Designing a minibinder against bacterioferritin

A tryptophan projects its broad indole ring from a helix at the binding site of bacterioferritin (cytochrome b1) from Clostridia, the target of this 77-residue minibinder. Nothing here was measured by experiment: all structures and binding effects were computational predictions.

Target sequence: MNTTKAPIEELNAYLKGEYMAIDSYKKYINKATDPAVKADLECILQDHTRHAQLIADRIRQLGGEPAQSVDLMGKMGQLMNSIKNITEKSDVEICQEACYWEEQGSKMGMEVVKGDLDPTSCALIKDIYAKDMEHIDKLKKHIEYKNL

Starting binder sequence: DDDDDDDDDDEERRRFRKKAIKLFELLFFIFFVMVNGGDDIDSDGVKELLDKAIEAAKNGDFDDYDELIDKIEKAVQ

Predicted complex (target, then binder):
């Protein structure tokens, strides 16, 4: 009858975040025009893809059921039915937007782990956080060195 | 022996966890909306509200947090 901390909800929130990031970076890559920007976005996409696999595996190790990308993306597609404007974004705007979401996602991700994760899961999320800081650095270079 | 884990601490921690998960999922929903053509949404206003909500969560200001979440949800609907 122990109220054991089950970090499944926290990890699934993280996993859903990774699925959303994967989808968003695929779209950013498709929109970007500068090959150097595309290449960095592709590296970041690969990292988020690997992170989703690691989190899903951890959830299974804990006896939980990882959220499914197909179900999440289907639900999001239905919610997007009312959005009719297509926004064109420059490479700088893409990098600015991605940088913002990496920053906010990483900040909130650390609040999610505060005091509720087992050590193994906490270590995984801290490693993901470190990679998010690398992503932010990559994106900021494109923001700072535009059109030279 | 001071083993009162059914007290305020347990309820406070459960409340924080639910709020943190909600905000985290909301962040990624907004991200999805903005990437997929959410030009109808006041992105600067939403970002400002998100920054405040994150800070409220970090500080444990959960009444302020709840108010900010309500504002964010209205802004993106």

That tryptophan, Trp101, was surrounded at the start by binder residues Leu27, Ile30, Phe31, Met34 and Leu50. The binder's first helix supplied most of the interface, while the following loop and the second helix also reached the target. Each design was made from, and compared with, the best design so far, called the template. Edits always refer to binder residues.

1. Phe24Leu + Gly38Ala + Asp39Ala was predicted to bind about as well as the starting design, which remained the template. Leucine lost the ring's contacts with target Tyr14 and Gly105 but kept Ala13, Met108, Gly109 and Val112. In the binder loop, Ala38 settled against target Ile83, while Ala39 only grazed target Thr87. Small gains and losses may have cancelled.

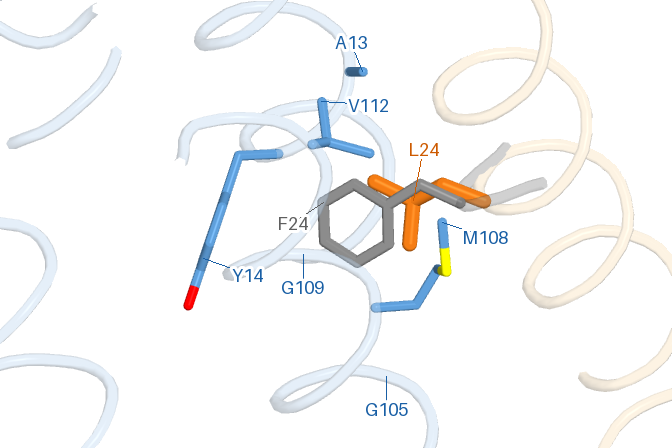
Phe24Leu is shown with the old side chain in gray, the new one in orange, and target residues including Tyr14 and Met108 in blue. The close-ups each come from a single predicted structure, whose polar contacts are dashed; the text follows the consensus of the predictions, so the two can differ.

2. Val35Glu made the design less likely to bind, by the model, and was dropped. Valine had rested against target Ser24, Lys27 and Tyr28, with a backbone hydrogen bond to Lys31. The new complex could not be placed reliably, so a penalty for burying the charge was only a possible explanation.

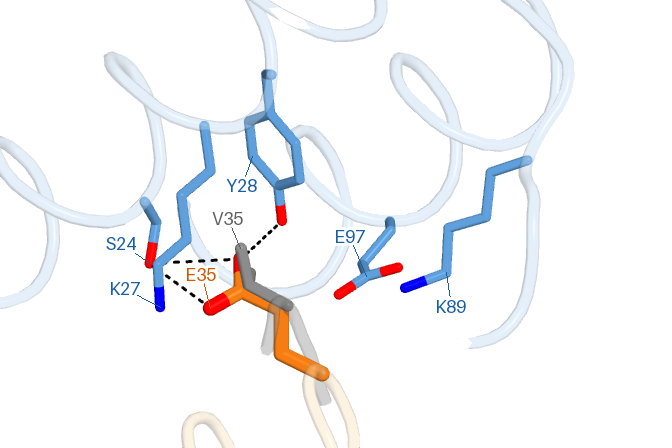
Val35Glu is shown with target Ser24, Lys27 and Tyr28.

3. Phe16Trp + Phe24Ile + Lys47Glu was predicted to bind worse, and the template stood. In the binder, Phe16 had brushed target Glu111, Phe24 had filled the space around target Ala13 and Gly109, and Lys47 had lain against target Tyr100. The new binding arrangement was uncertain, and no single edit could be blamed.

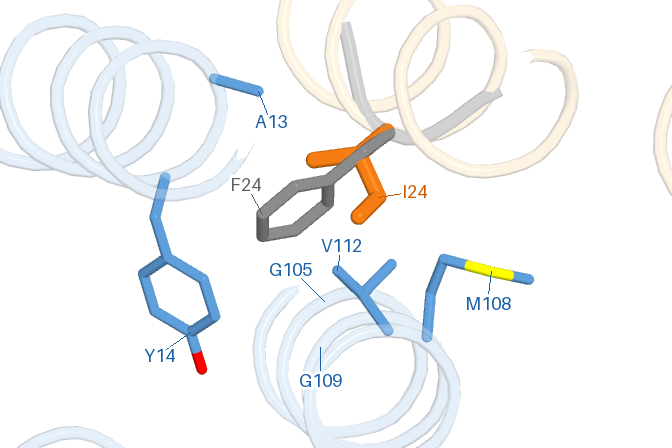
Phe24Ile appears among target Ala13, Tyr14, Met108 and Val112.

4. Leu27Met + Lys58Gln was predicted to bind far better and became the template. Methionine kept leucine's contacts with target Trp101 and Gln104 and added Met108, while glutamine stayed against target Glu111. Elsewhere, binder Arg17 gained a hydrogen bond to the backbone of target Lys114, and binder Phe31 and Ala57 reached target Met20 and Met108, respectively. The longer, flexible methionine may have fitted this surface more closely, but neither edit was tested alone.

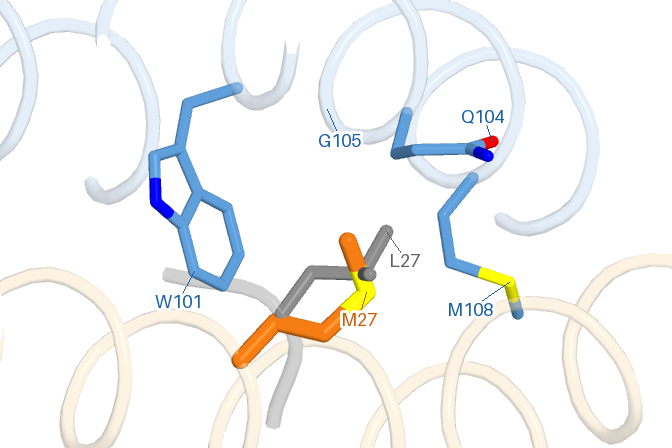
Leu27Met is drawn with target Trp101, Gln104 and Met108.

5. Ile54Val left predicted binding essentially unchanged and was not kept. Isoleucine had touched target Gln104 and Met108, whereas valine touched Lys107 and Met108. Both are branched and nonpolar, and the extra carbon apparently mattered little here.

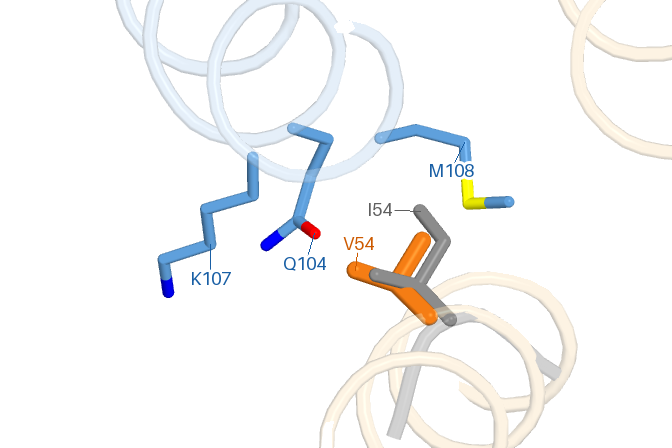
Ile54Val is shown beside target Gln104, Lys107 and Met108.

6. With Phe16His + Asp39Ala + Leu50Val, the design was more likely to bind, by the model, and all three edits entered the template. Binder position 50 moved from target Trp101 to Gln104, while the new histidine and alanine made no lasting contact. Binder Phe32 gained target Leu79 and binder Ala57 gained target Glu111, but binder Ala20, Leu23 and Phe31 lost contacts. This mixed exchange did not clearly explain the gain.

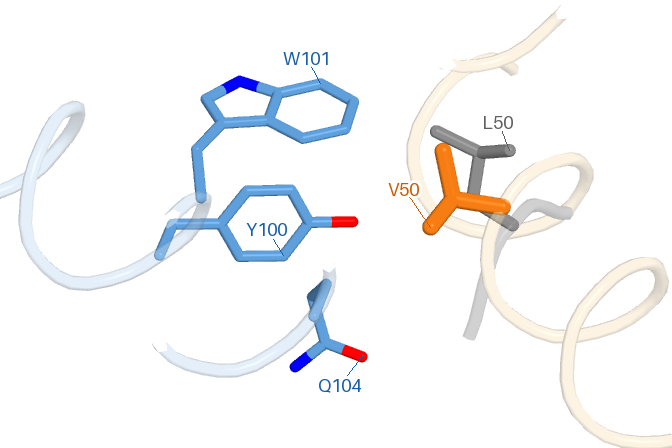
Leu50Val appears with target Tyr100, Trp101 and Gln104.

7. Glu25Gln + Phe32Ile + Ala39Asp was predicted to bind far worse and was discarded. Neutral glutamine gave up the salt bridge to target Lys16. Isoleucine kept target Met20 and Met80 but lost Met76 and Leu79, and the aspartate only skimmed target Thr87. Both the missing charge pair and the poorer coverage of a methionine-rich patch could have contributed.

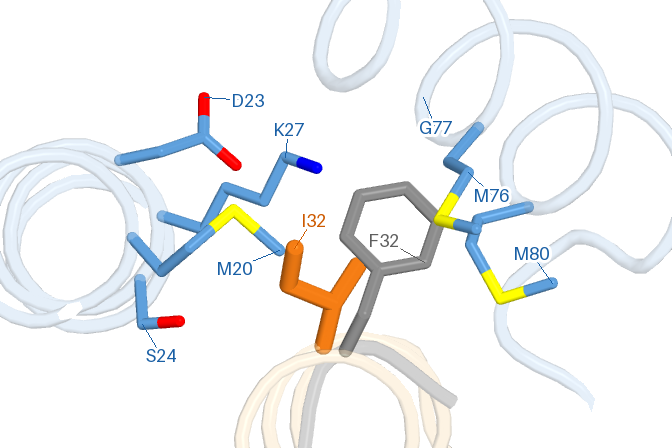
Phe32Ile is drawn among target Met20, Met76 and Met80.

8. Val33Leu + Ile54Val was about as likely to bind as the template, by the model, and did not replace it. Leucine kept target Ile83 but lost Leu79, and valine again gave up target Gln104. Gains elsewhere, including a hydrogen bond from binder Asp40 to target Asn85, may have compensated.

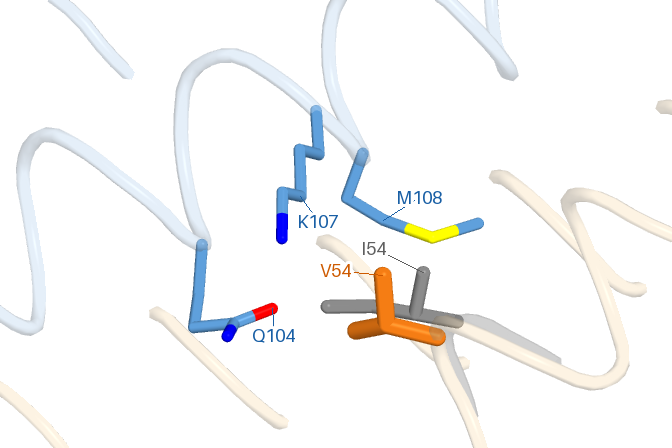
Ile54Val is pictured with target Gln104, Lys107 and Met108.

9. Arg17Ser + Ile21Ala + Ile54Met made binding far less likely, by the model, so the template stayed. Arginine had formed salt bridges with target Glu10 and Asp116, whereas serine offered just a hydrogen bond to Glu10. Alanine hardly reached the surface that binder Ile21 had covered across target Glu9, Glu10, Ala13 and Val112. Methionine kept the same partners as the tolerated valine at position 54, which suggested that the two shortened side chains were the larger problem.

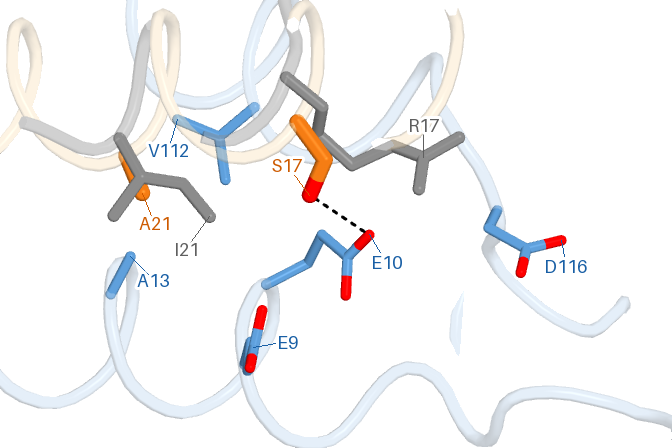
Arg17Ser + Ile21Ala is shown with target Glu9, Glu10, Ala13, Val112 and Asp116.

10. Arg17Tyr + Ala39Val was predicted to bind far worse and was set aside. Tyrosine lay against target Gly115, without the salt bridges to Glu10 and Asp116. Binder position 39 had no stable contact before or after, so losing a positive charge between two acidic residues was the likelier cause.

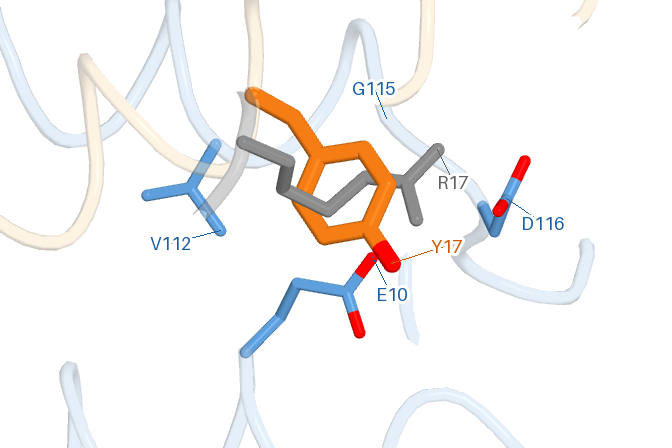
Arg17Tyr appears with target Glu10, Gly115 and Asp116.

11. Phe29Pro was predicted to bind better and was carried into the template. Proline kept the contact with target Met76 but lost Leu79, while binder Asp40 came against target Asn85 and hydrogen-bonded to it. Proline lacks a backbone amide hydrogen and usually disrupts or bends a helix. A local adjustment may have helped the following loop approach the target, although the contacts did not establish this.

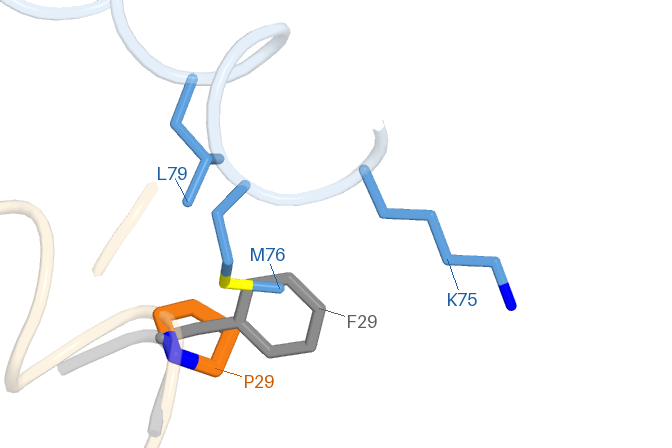
Phe29Pro is drawn beside target Lys75, Met76 and Leu79.

12. After Lys47Phe, the design was less likely to bind, by the model, and the edit was dropped. The ring kept lysine's contact with target Tyr100 and added Trp101, while binder Asp40 no longer nestled against target Asn85. The contacts did not clearly explain the decline, but added aromatic contact was evidently no guarantee of improvement.

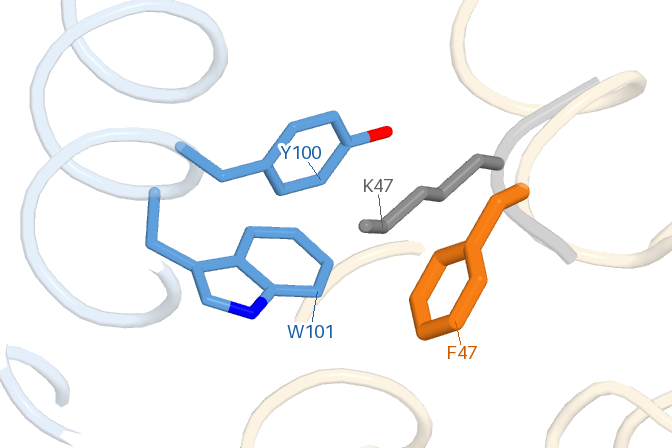
Lys47Phe is shown with target Tyr100 and Trp101.

13. Arg14Asn + Phe32Leu was predicted to bind worse, leaving the template in place. Binder position 14 had no persistent target partner in either form. Leucine retained target Met20, Met76, Leu79 and Met80 but lost Gly77. Together with design 7, this suggested that a broad ring suited the methionines better than a branched side chain, though neither design isolated that edit.

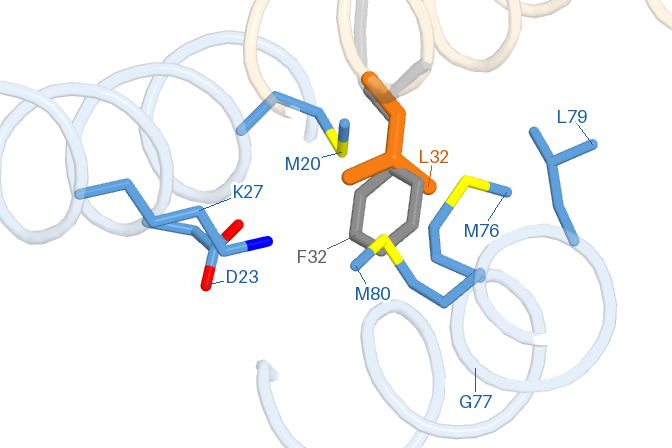
Phe32Leu appears among target Met20, Met76, Gly77, Leu79 and Met80.

14. By the model, Arg14Glu + Arg17His was less likely to bind, and it was not adopted. Binder Arg17 had bridged target Glu10 and Asp116 and hydrogen-bonded to the backbone of Glu111, Val112 and Lys114. Histidine, shorter and mostly uncharged, kept only the bond to Lys114. Binder position 14 still made no steady contact, which pointed toward position 17 as the cause.

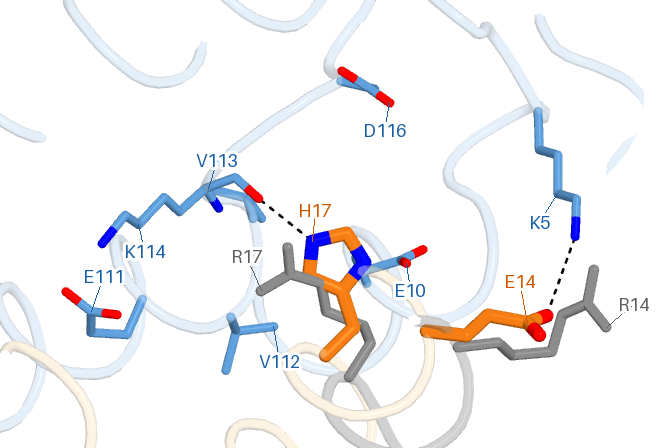
Arg14Glu + Arg17His is drawn with target Glu10, Lys114 and Asp116.

15. Arg14Asn + Asn36Ile was predicted to bind far worse and was rejected. Isoleucine stayed against target Lys27 and Met80 and added Ile83, but could not reproduce asparagine's hydrogen bond to Lys27. Binder Val35 also lost its backbone bond to target Lys31, although binder Gly37 gained one to target Thr87. Extra nonpolar contact seemed a poor trade for the original polar bonds at the helix end.

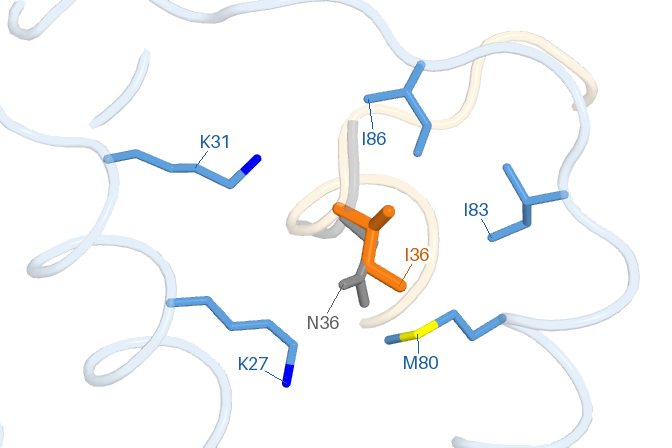
Asn36Ile is shown with target Lys27, Lys31, Met80 and Ile83.

16. Phe24Leu + Glu25Asp made binding less likely, by the model, and the template was retained. Leucine touched only target Ala13, where the ring had also reached Gly105, Met108, Gly109 and Val112. Aspartate kept the negative charge but lost the salt bridge to target Lys16, probably for lack of reach. Leucine had been tolerated in design 1, but it kept more contacts there, so either edit could have mattered here.

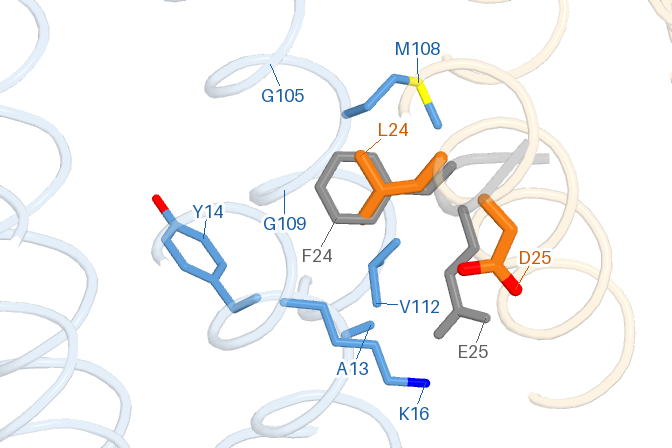
Phe24Leu + Glu25Asp appears with target Ala13, Lys16, Met108 and Val112.

17. Pro29Trp + Phe31Ala + Phe32Arg was predicted to bind far worse and went no further. Tryptophan spread from target Met76 to Lys75 and Leu79, but alanine lost target Met20, Ala21 and Ser24, keeping only Trp101. Arginine formed a salt bridge with target Asp23 while bringing its positive charge near Lys27, whose hydrogen bond to binder Asn36 disappeared. An unfilled space and charge repulsion plausibly outweighed the new contacts.

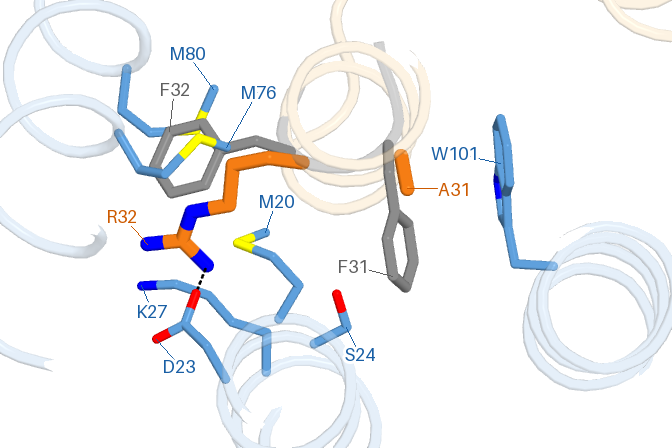
Phe31Ala + Phe32Arg is drawn with target Met20, Asp23, Lys27 and Trp101.

18. With Asp1Asn + Phe31Gln + Met34Ile, the design was predicted to bind worse and was not kept. Binder position 1 had no lasting contact either way. Glutamine kept target Met20 and Trp101 and hydrogen-bonded to Ser24, but lost Ala21. Isoleucine preserved the backbone bond to target Lys89 and the contact with Glu97, but lost Trp101. The new hydrogen bond apparently did not repay the loss of nonpolar contact.

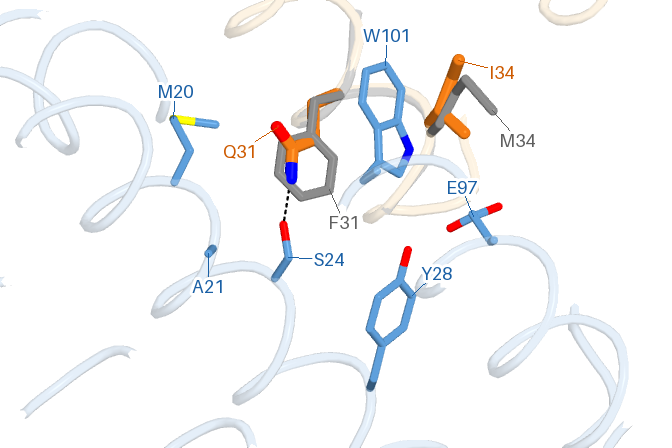
Phe31Gln + Met34Ile is shown with target Met20, Ser24, Glu97 and Trp101.

The best overall was design 11, predicted to bind far better than the start and with a confidently modelled interface. It carried Phe16His + Leu27Met + Phe29Pro + Asp39Ala + Leu50Val + Lys58Gln.

Final binder sequence: DDDDDDDDDDEERRRHRKKAIKLFELMFPIFFVMVNGGADIDSDGVKELVDKAIEAAQNGDFDDYDELIDKIEKAVQ

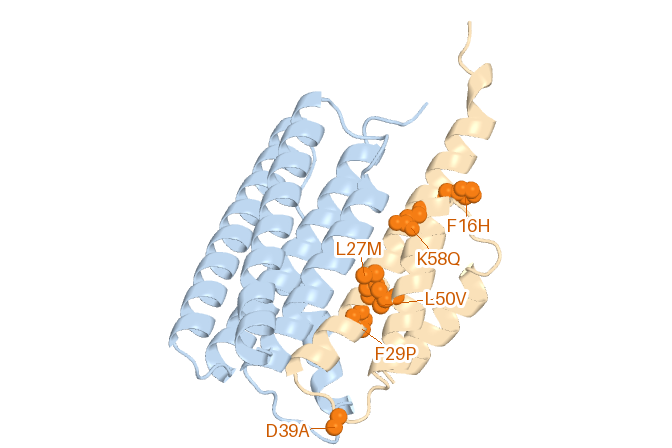
The whole final complex is shown with the target in pale blue, the binder in pale orange, and side chains that differ from the start as orange spheres.

For this target, the predictions favored a nonpolar helical face with large side chains. Binder Phe24 covered target Ala13 and Gly109, binder Phe28 lay over target Gly17, binder Phe31 spanned target Met20 and Trp101, and binder Phe32 filled the methionine-rich patch. Flexible methionines at binder positions 27 and 34 met target Trp101, and position 54 accepted either isoleucine or valine. Binder Pro29 was the only improvement tested alone, while Met27 and Val50 were favored together with their accompanying edits.

Around that face, the predictions favored polar side chains of matching charge and reach: binder Arg17 for target Glu10 and Asp116, binder Glu25 for target Lys16, and binder Asn36 for target Lys27. They disfavored designs that replaced these polar anchors, removed the rings at binder positions 31 or 32, or placed glutamate at 35 or phenylalanine at 47.